# Mutational analysis of a minibinder against a DUF4871 domain-containing protein

One leucine on the target, a DUF4871 domain-containing protein, offered both a side chain for packing and a backbone for hydrogen bonding. The starting 69-residue helical minibinder used both.

Target sequence: MKKIGTMLLFSFLITGCAQMQPDSNVPKKEVLETSSSQINAPSFFHLSVLKDVNWEEAPSFVEGKIPLKGIEGKIAMADSSIIANEQNEIMWFFLDPEMPTGKLSIIALKQGTTTPTPVLFQKETSKQTWTTSNTVDTTIKELPLVMSLPSSGLWVLNIYVNEKYYDQFVINAE

Starting binder: SFTDFLRRIFTKEQLYALADIVHENAKGGSKEAVRNALRQVGQGFKDEEIDIMIPFAKEIRKEEAAEQQ

The predicted pose of the binder on its target:
């Protein structure tokens, strides 16, 4: 597609100190590009997932003997610290007796941003991924995942199964 | 409304940039071109949302022009 950014490559290194609000030559497109991980979000992602986000860390609860954080009766992760810029091995629990069948996708957005961010980390390739290789369904009770978020703060995790929106909850990365 | 949502989640400068992308890519009459251009900056929208965004982009561009003078 047409790239507005064909000319934007160098002017920003030059203008870093002279910040005024007059009509500058700063390409507008850059105000939308805020992350190293933003391109090629899955086609089933729509920004409208932000419409009704409650920006408070999801409630903790105990299931069996395990403290969890997420959505009681549906989906949750172990209630442990998530450290930004680290690989966090976290057990995820599928509590929904009517869990849809399909691969799990997680699309994160940081509070105050509109940039979709992958959370899952694949150690074999050292890459973030949107979607698990595993299939979840009503028979899968738990799944260990490696999570990595690029900065601290509140993140809404948008969860999809078989490319269909399932639910969302907010976590805090330290 | 959807346009109120867009005004809430984007800064004014981001909204101006979004409107330029939508407007320039809508000139050919193709929603697919608009969708693809938006996705290249990480923004995913449903078809019916893009239908709303096309006229909204014209409104935003008028607001930007009025603000400059």
């Amino acid at each position: 597609m047409k790239k507005i950014g064909t000319m934007l490559l160098f002017s920003f290194l030059i203008t870093g100190c002279a910040q005024m609000q007059p009509d500058s030559n700063v390409p507008k497109k850059e105000v939308l590009e805020t992350s190293s991980s933003q391109i090629n979000a899955p086609s089933f992602f729509h920004l409208s997932v932000l419409k009704d986000v409650n920006w408070e860390e999801a409630p903790s609860f105990v299931e069996g003997k395990i403290p969890l954080k997420g959505i009681e009766g549906k989906i949750a992760m172990a209630d442990s610290s998530i450290i930004a810029n680290e690989q966090n091995e976290i057990m995820w629990f599928f509590l929904d007796p009517e869990m849809p069948t399909g691969k799990l996708s997680i699309i994160a957005l940081k509070q105050g941003t509109t940039t979709p961010t992958p959370v899952l980390f694949q150690k074999e390739t050292s890459k973030q991924t949107w979607t698990t290789s595993n299939t979840v369904d009503t028979t899968i009770k738990e799944l260990p995942l490696v999570m990595s978020l690029p900065s601290s703060g509140l993140w809404v995790l948008n969860i999809y199964v078989n490319e269909k929106y399932y639910d969302q909850f907010v976590i805090n990365a330290e | 409304s959807f346009t109120d949502f867009l005004r809430r989640i984007f800064t004014k400068e981001q909204l101006y940039a979004l409107a330029d992308i939508v407007h320039e890519n809508a000139k050919g009459g193709s929603k697919e071109a608009v969708r693809n251009a938006l996705r290249q900056v990480g923004q995913g929208f449903k078809d019916e949302e893009i239908d709303i965004m096309i006229p909204f982009a014209k409104e935003i561009r008028k607001e930007e022009a009025a603000e400059q003078q």

All structures and effects on binding were computational predictions, not measurements.

## Y16K + R39E + G44Y + E49L

Binder Gly44 formed a backbone hydrogen bond with that leucine, target Leu47. Binder Arg39 lay against target Ser43, while Tyr16 and Glu49 grazed target Lys28 and Ser48, respectively. The variant scored far below the starting design and could not be reliably placed. Losing glycine's flexibility may have strained the loop, although no mutation was isolated.

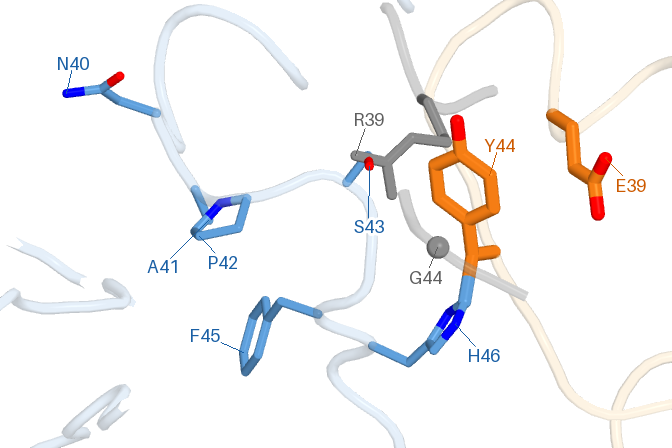
G44Y and R39E near target Ser43, Phe45 and His46, with old side chains gray, new ones orange and target residues blue. Throughout, dashed lines are the polar contacts of just the one model drawn; the text goes by what most predictions agree on, which may be fewer bonds.

## F5K + A17V

Binder Phe5 packed against target Leu47, Ser48, Leu50 and Lys51, and binder Ala17 against target Lys28 and Leu32. These mutations were expected to reduce affinity sharply. No dependable arrangement emerged, perhaps because lysine brought charge among leucines or valine crowded the surface.

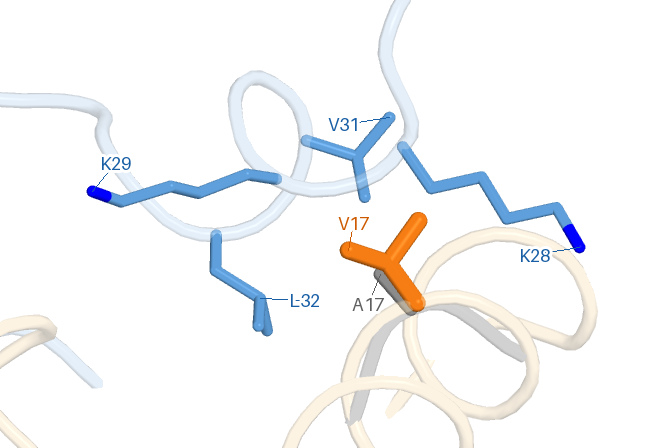
A17V overlaid on the earlier pose, near target Lys28 and Leu32.

## F10T + A17W + V41H

Binder Phe10, Ala17 and Val41 converged on target Leu32. Replacing them was predicted to be very harmful. The binder's position became uncertain, plausibly because the nonpolar cover around that leucine changed in shape and polarity.

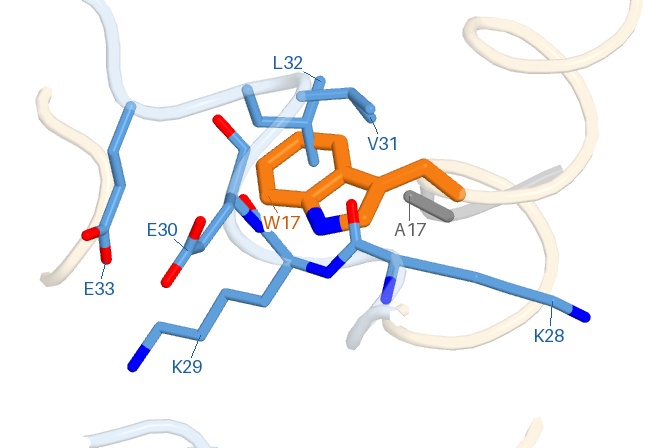
A17W overlaid on the earlier pose, near target Lys28, Val31 and Leu32.

## Q43G + E49Q

Binder Gln43 hydrogen-bonded to target Thr114, including its backbone, and binder Glu49 brushed target Ser48. The pair scored far below the start. No reliable complex formed, possibly because glycine lacked the amide needed to reach the threonine.

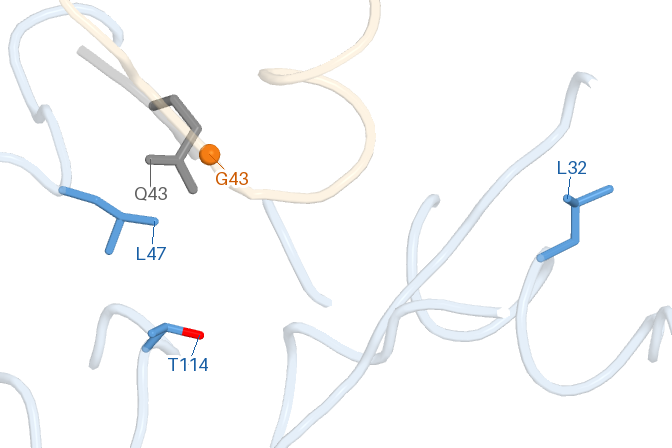
Q43G beside target Leu32, Leu47 and Thr114.

## A33K + K46N

Binder Lys46 rested on target His46, whereas binder Ala33 had no consistent partner. A large loss of affinity was predicted, with no clear placement. Asparagine may have been too short to cover the histidine, but A33K could also have contributed.

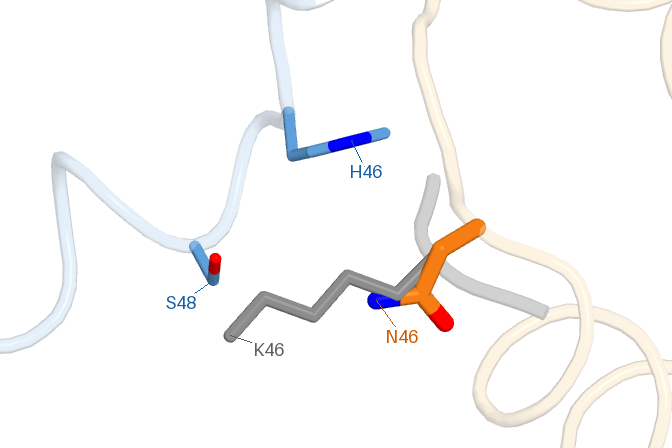
K46N beside target His46 and Ser48.

## V41N + Q43L + K46H + I60M

Binder Val41 touched target Lys29 and Leu32; binder Gln43 and Lys46 met target Thr114 and His46, and binder Ile60 lacked steady contacts. The variant scored above the start and became the running best. Its Leu43 packed against target Leu32 and Leu47, its His46 retained the histidine contact, its Asn41 only skimmed target Leu32, and its Met60 remained unengaged. Binder Arg39 gained a hydrogen bond to the target's Phe45 backbone. The new interactions may have outweighed those lost.

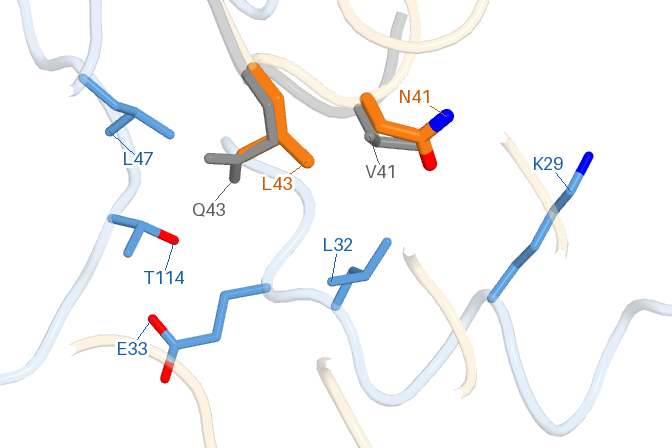
Q43L and V41N among target Lys29, Leu32, Leu47 and Thr114.

## F5Y + F45L

Binder Phe5 and Phe45 both pressed against target Leu47. Their mutation was predicted to be strongly harmful and left the binding mode unresolved. An added hydroxyl or a lost ring could have disturbed this hydrophobic cluster.

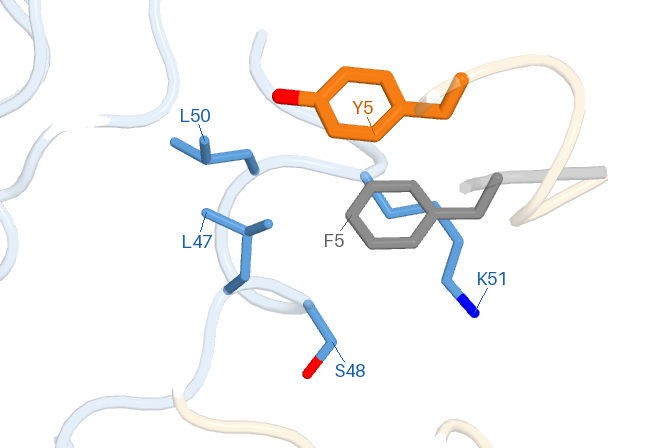
F5Y beside target Leu47, Ser48, Leu50 and Lys51.

## N41Y + E64Y

Binder Asn41 scarcely reached target Leu32, while binder Glu64 formed a salt bridge with target Lys28. The tyrosines were expected to enhance affinity and were carried forward. In a shifted pose, Tyr41 covered target Lys29 and Leu32, while binder Tyr64 lay along target Asn25, Val26 and Pro27 and hydrogen-bonded to the Ser24 backbone. Broader aromatic packing probably compensated for the lost salt bridges to target Lys28.

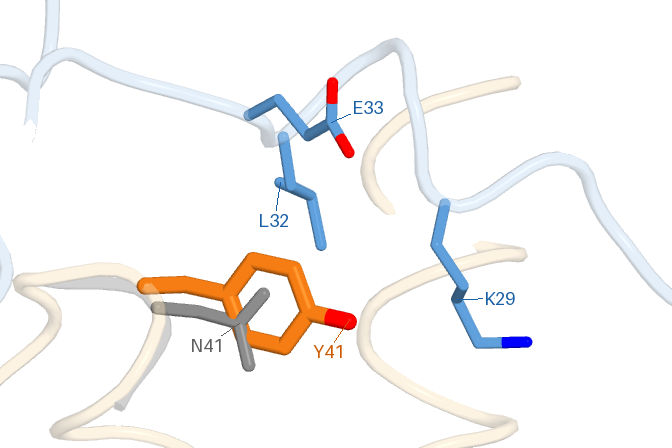
N41Y near target Lys29, Leu32 and Glu33, with the old binder overlaid on the new pose.

## F10Y + H46K + M60I

Binder Phe10 contacted target Leu32, Leu47 and Thr114; binder His46 met target His46, and binder Met60 had no stable contact. This variant scored far below the running best. The binder shifted, its Tyr10 losing target Leu32 and its second helix losing target Pro27. Positions 46 and 60 kept their roles, and the contacts did not reveal which mutation was responsible.

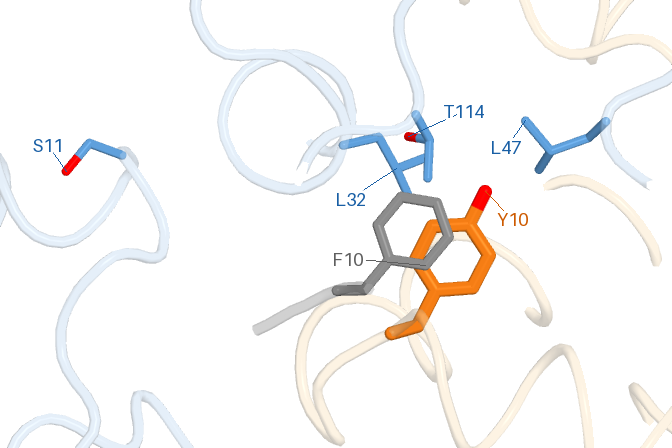
F10Y among target Leu32, Leu47 and Thr114.

## F10M + Y16M + Q40Y + L43P

Binder Phe10 bridged target Leu32 and Leu47, binder Tyr16 met target Pro27, and binder Gln40 and Leu43 made only glancing contacts. Predicted affinity fell steeply, and no trustworthy pose remained. Proline may have distorted the loop, compounding the loss of aromatic packing.

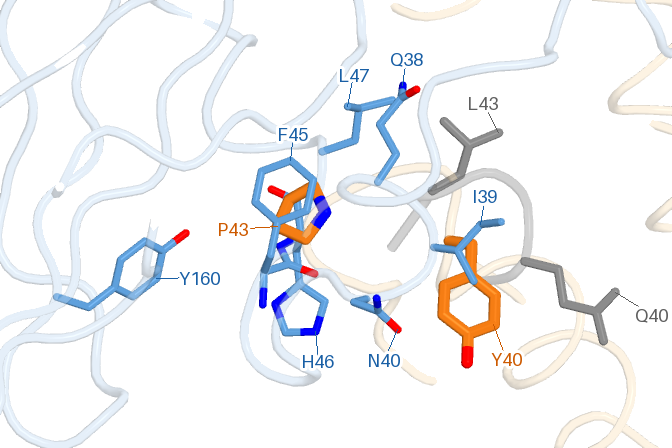
Q40Y and L43P overlaid on the earlier pose, near target Ile39, Phe45 and Leu47.

## F10Y + L43Q + H46K

Binder Phe10 packed against target Leu32, Leu47 and Thr114, which binder Leu43 only brushed; binder His46 touched target His46. The combination scored above the running best and replaced it. Its Tyr10 retained target Leu32 and Thr114, and its Lys46 retained the histidine. Binder Gln43 packed against target Leu47 and restored hydrogen bonding to Thr114. Because F10Y + H46K had fared poorly alongside M60I, the restored glutamine plausibly mattered, though retaining binder Met60 might have too.

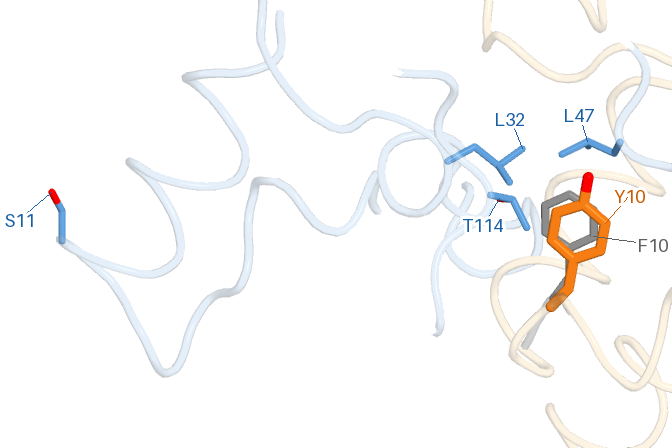
F10Y beside target Leu32, Leu47 and Thr114.

## R8A + Y10F + D20E

Binder Arg8 hydrogen-bonded to the target's Lys51 backbone, binder Tyr10 met target Leu32 and Thr114, and binder Asp20 formed a salt bridge with target Lys29. The mutations were expected to reduce affinity greatly. In the altered pose, binder Ala8 lost contact, Phe10 kept only the threonine, Glu20 packed without a salt bridge, and Gln43 lost its bond to the target backbone. Weaker polar anchoring was a likely cause.

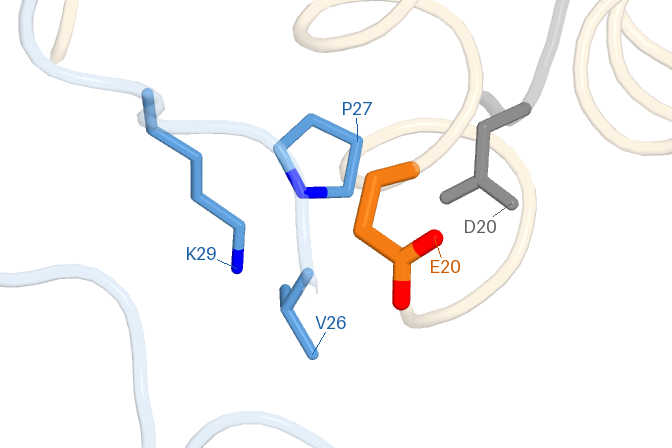
D20E beside target Val26, Pro27 and Lys29.

## F5I + D20A + Y41L

Binder Phe5 covered the patch around target Leu47, while binder Asp20 and Tyr41 both contacted target Lys29. The result scored far below the running best. The binder moved and none of the replacements held a steady contact, suggesting that the smaller side chains could not span the site.

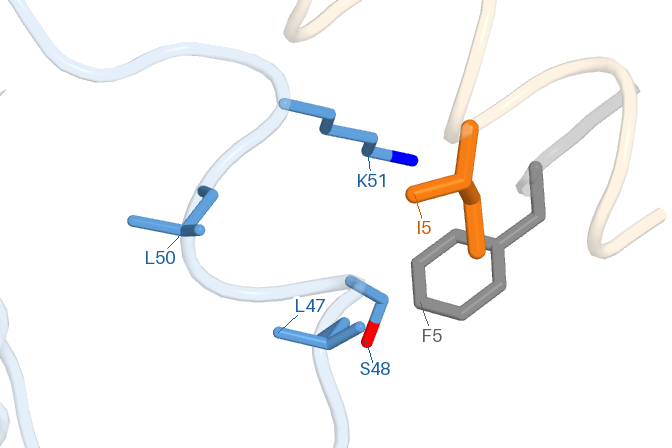
F5I beside target Leu47, Ser48, Leu50 and Lys51.

## E13H + Y64L

Binder Glu13 touched target Val31, and binder Tyr64 engaged target Ser24 through Pro27. The change was predicted to be roughly neutral, and the running best was kept. Binder His13 only grazed the valine, Leu64 disengaged, and Asp20 lost its salt bridge, suggesting that these contacts contributed little here.

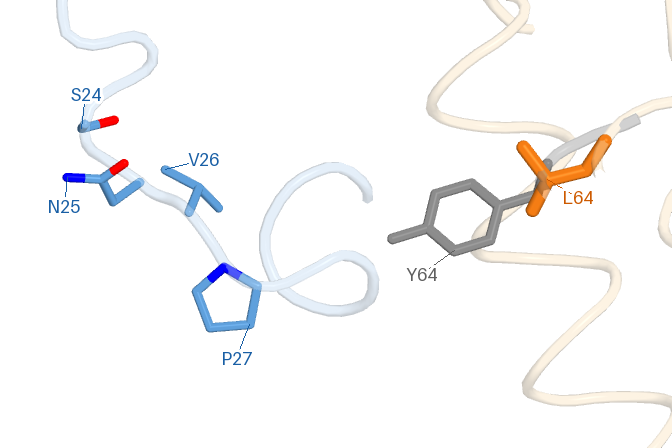
Y64L beside target Ser24, Asn25, Val26 and Pro27.

## R8Y + Y10R + D20E + R39Y

Binder Arg8 and Arg39 bonded to the target backbone at Lys51 and Ser43; binder Tyr10 and Asp20 engaged target Leu32 and Lys29, respectively. Together, the mutations were predicted to be highly harmful. No convincing complex emerged, perhaps because the arginine hydrogen bonds were removed while charge entered a nonpolar patch.

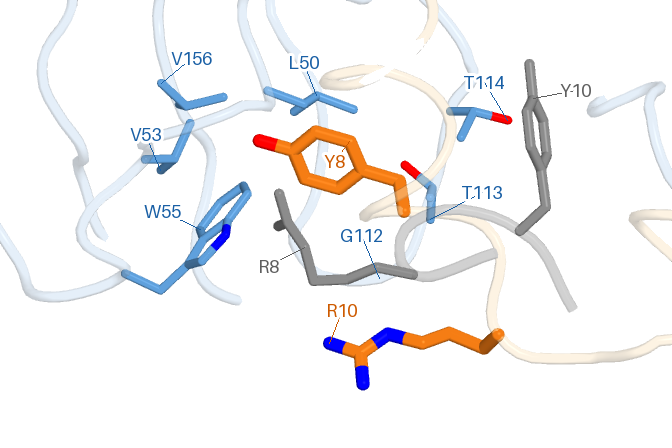
Y10R and R8Y overlaid on the earlier pose, near target Leu50, Trp55 and Thr114.

## F5Y + E13L + G44H + K46L

Binder Phe5 and Gly44 engaged target Leu47, while binder Glu13 and Lys46 met target Val31 and His46. Affinity was expected to drop substantially. The replacements kept those partners, but binder Tyr5 exchanged packing on target Leu47 for a backbone hydrogen bond, and binder His44 also reached target Gln38 and Phe45. The pose shifted, costing binder Arg8, Ile9 and Tyr10 contacts, possibly to accommodate the added bulk.

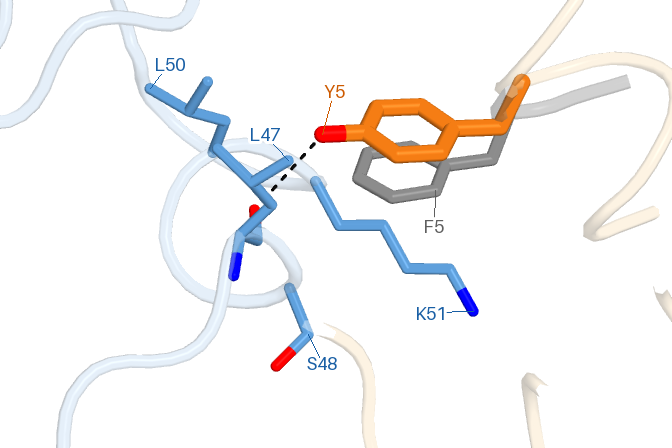
F5Y near target Leu47, Ser48, Leu50 and Lys51.

## F10Y + V41Y + I60M + E64Y relative to the start

The best design emerged from the F10Y + L43Q + H46K variant. It scored far above the start and had a confidently predicted interface.

Final binder: SFTDFLRRIYTKEQLYALADIVHENAKGGSKEAVRNALRQYGQGFKDEEIDIMIPFAKEMRKEYAAEQQ

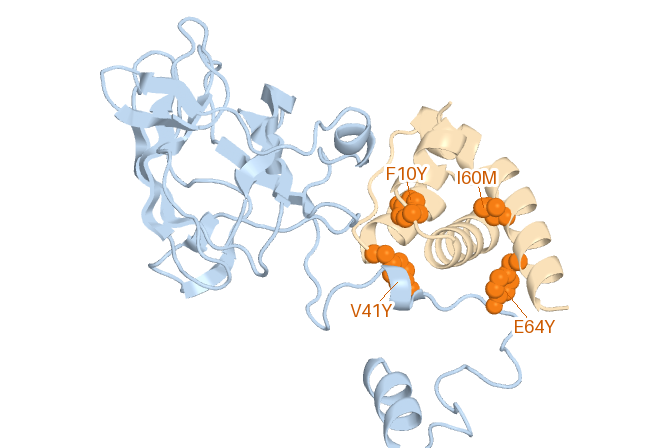
The final complex, with the target pale blue, the binder pale orange and side chains differing from the start as orange spheres.

The predictions favored a binder covering two hydrophobic regions. Binder Phe5 and Phe45 packed around target Leu47, while binder Tyr10, Tyr41 and the small Ala17 surrounded target Leu32. Polar contacts framed this packing: binder Gly44 and Gln43 bonded to target Leu47 and Thr114, and binder Arg8, Gln14 and Arg39 to the target backbone. Lysine or histidine at binder position 46 suited target His46, whereas binder Glu13 and Tyr64 appeared replaceable.

The predictions disfavored variants that replaced binder Phe5, enlarged Ala17 or Gly44, removed the aromatic ring at position 10, or put glycine or proline at position 43. Because mutations always came in groups, these individual preferences remained inferences.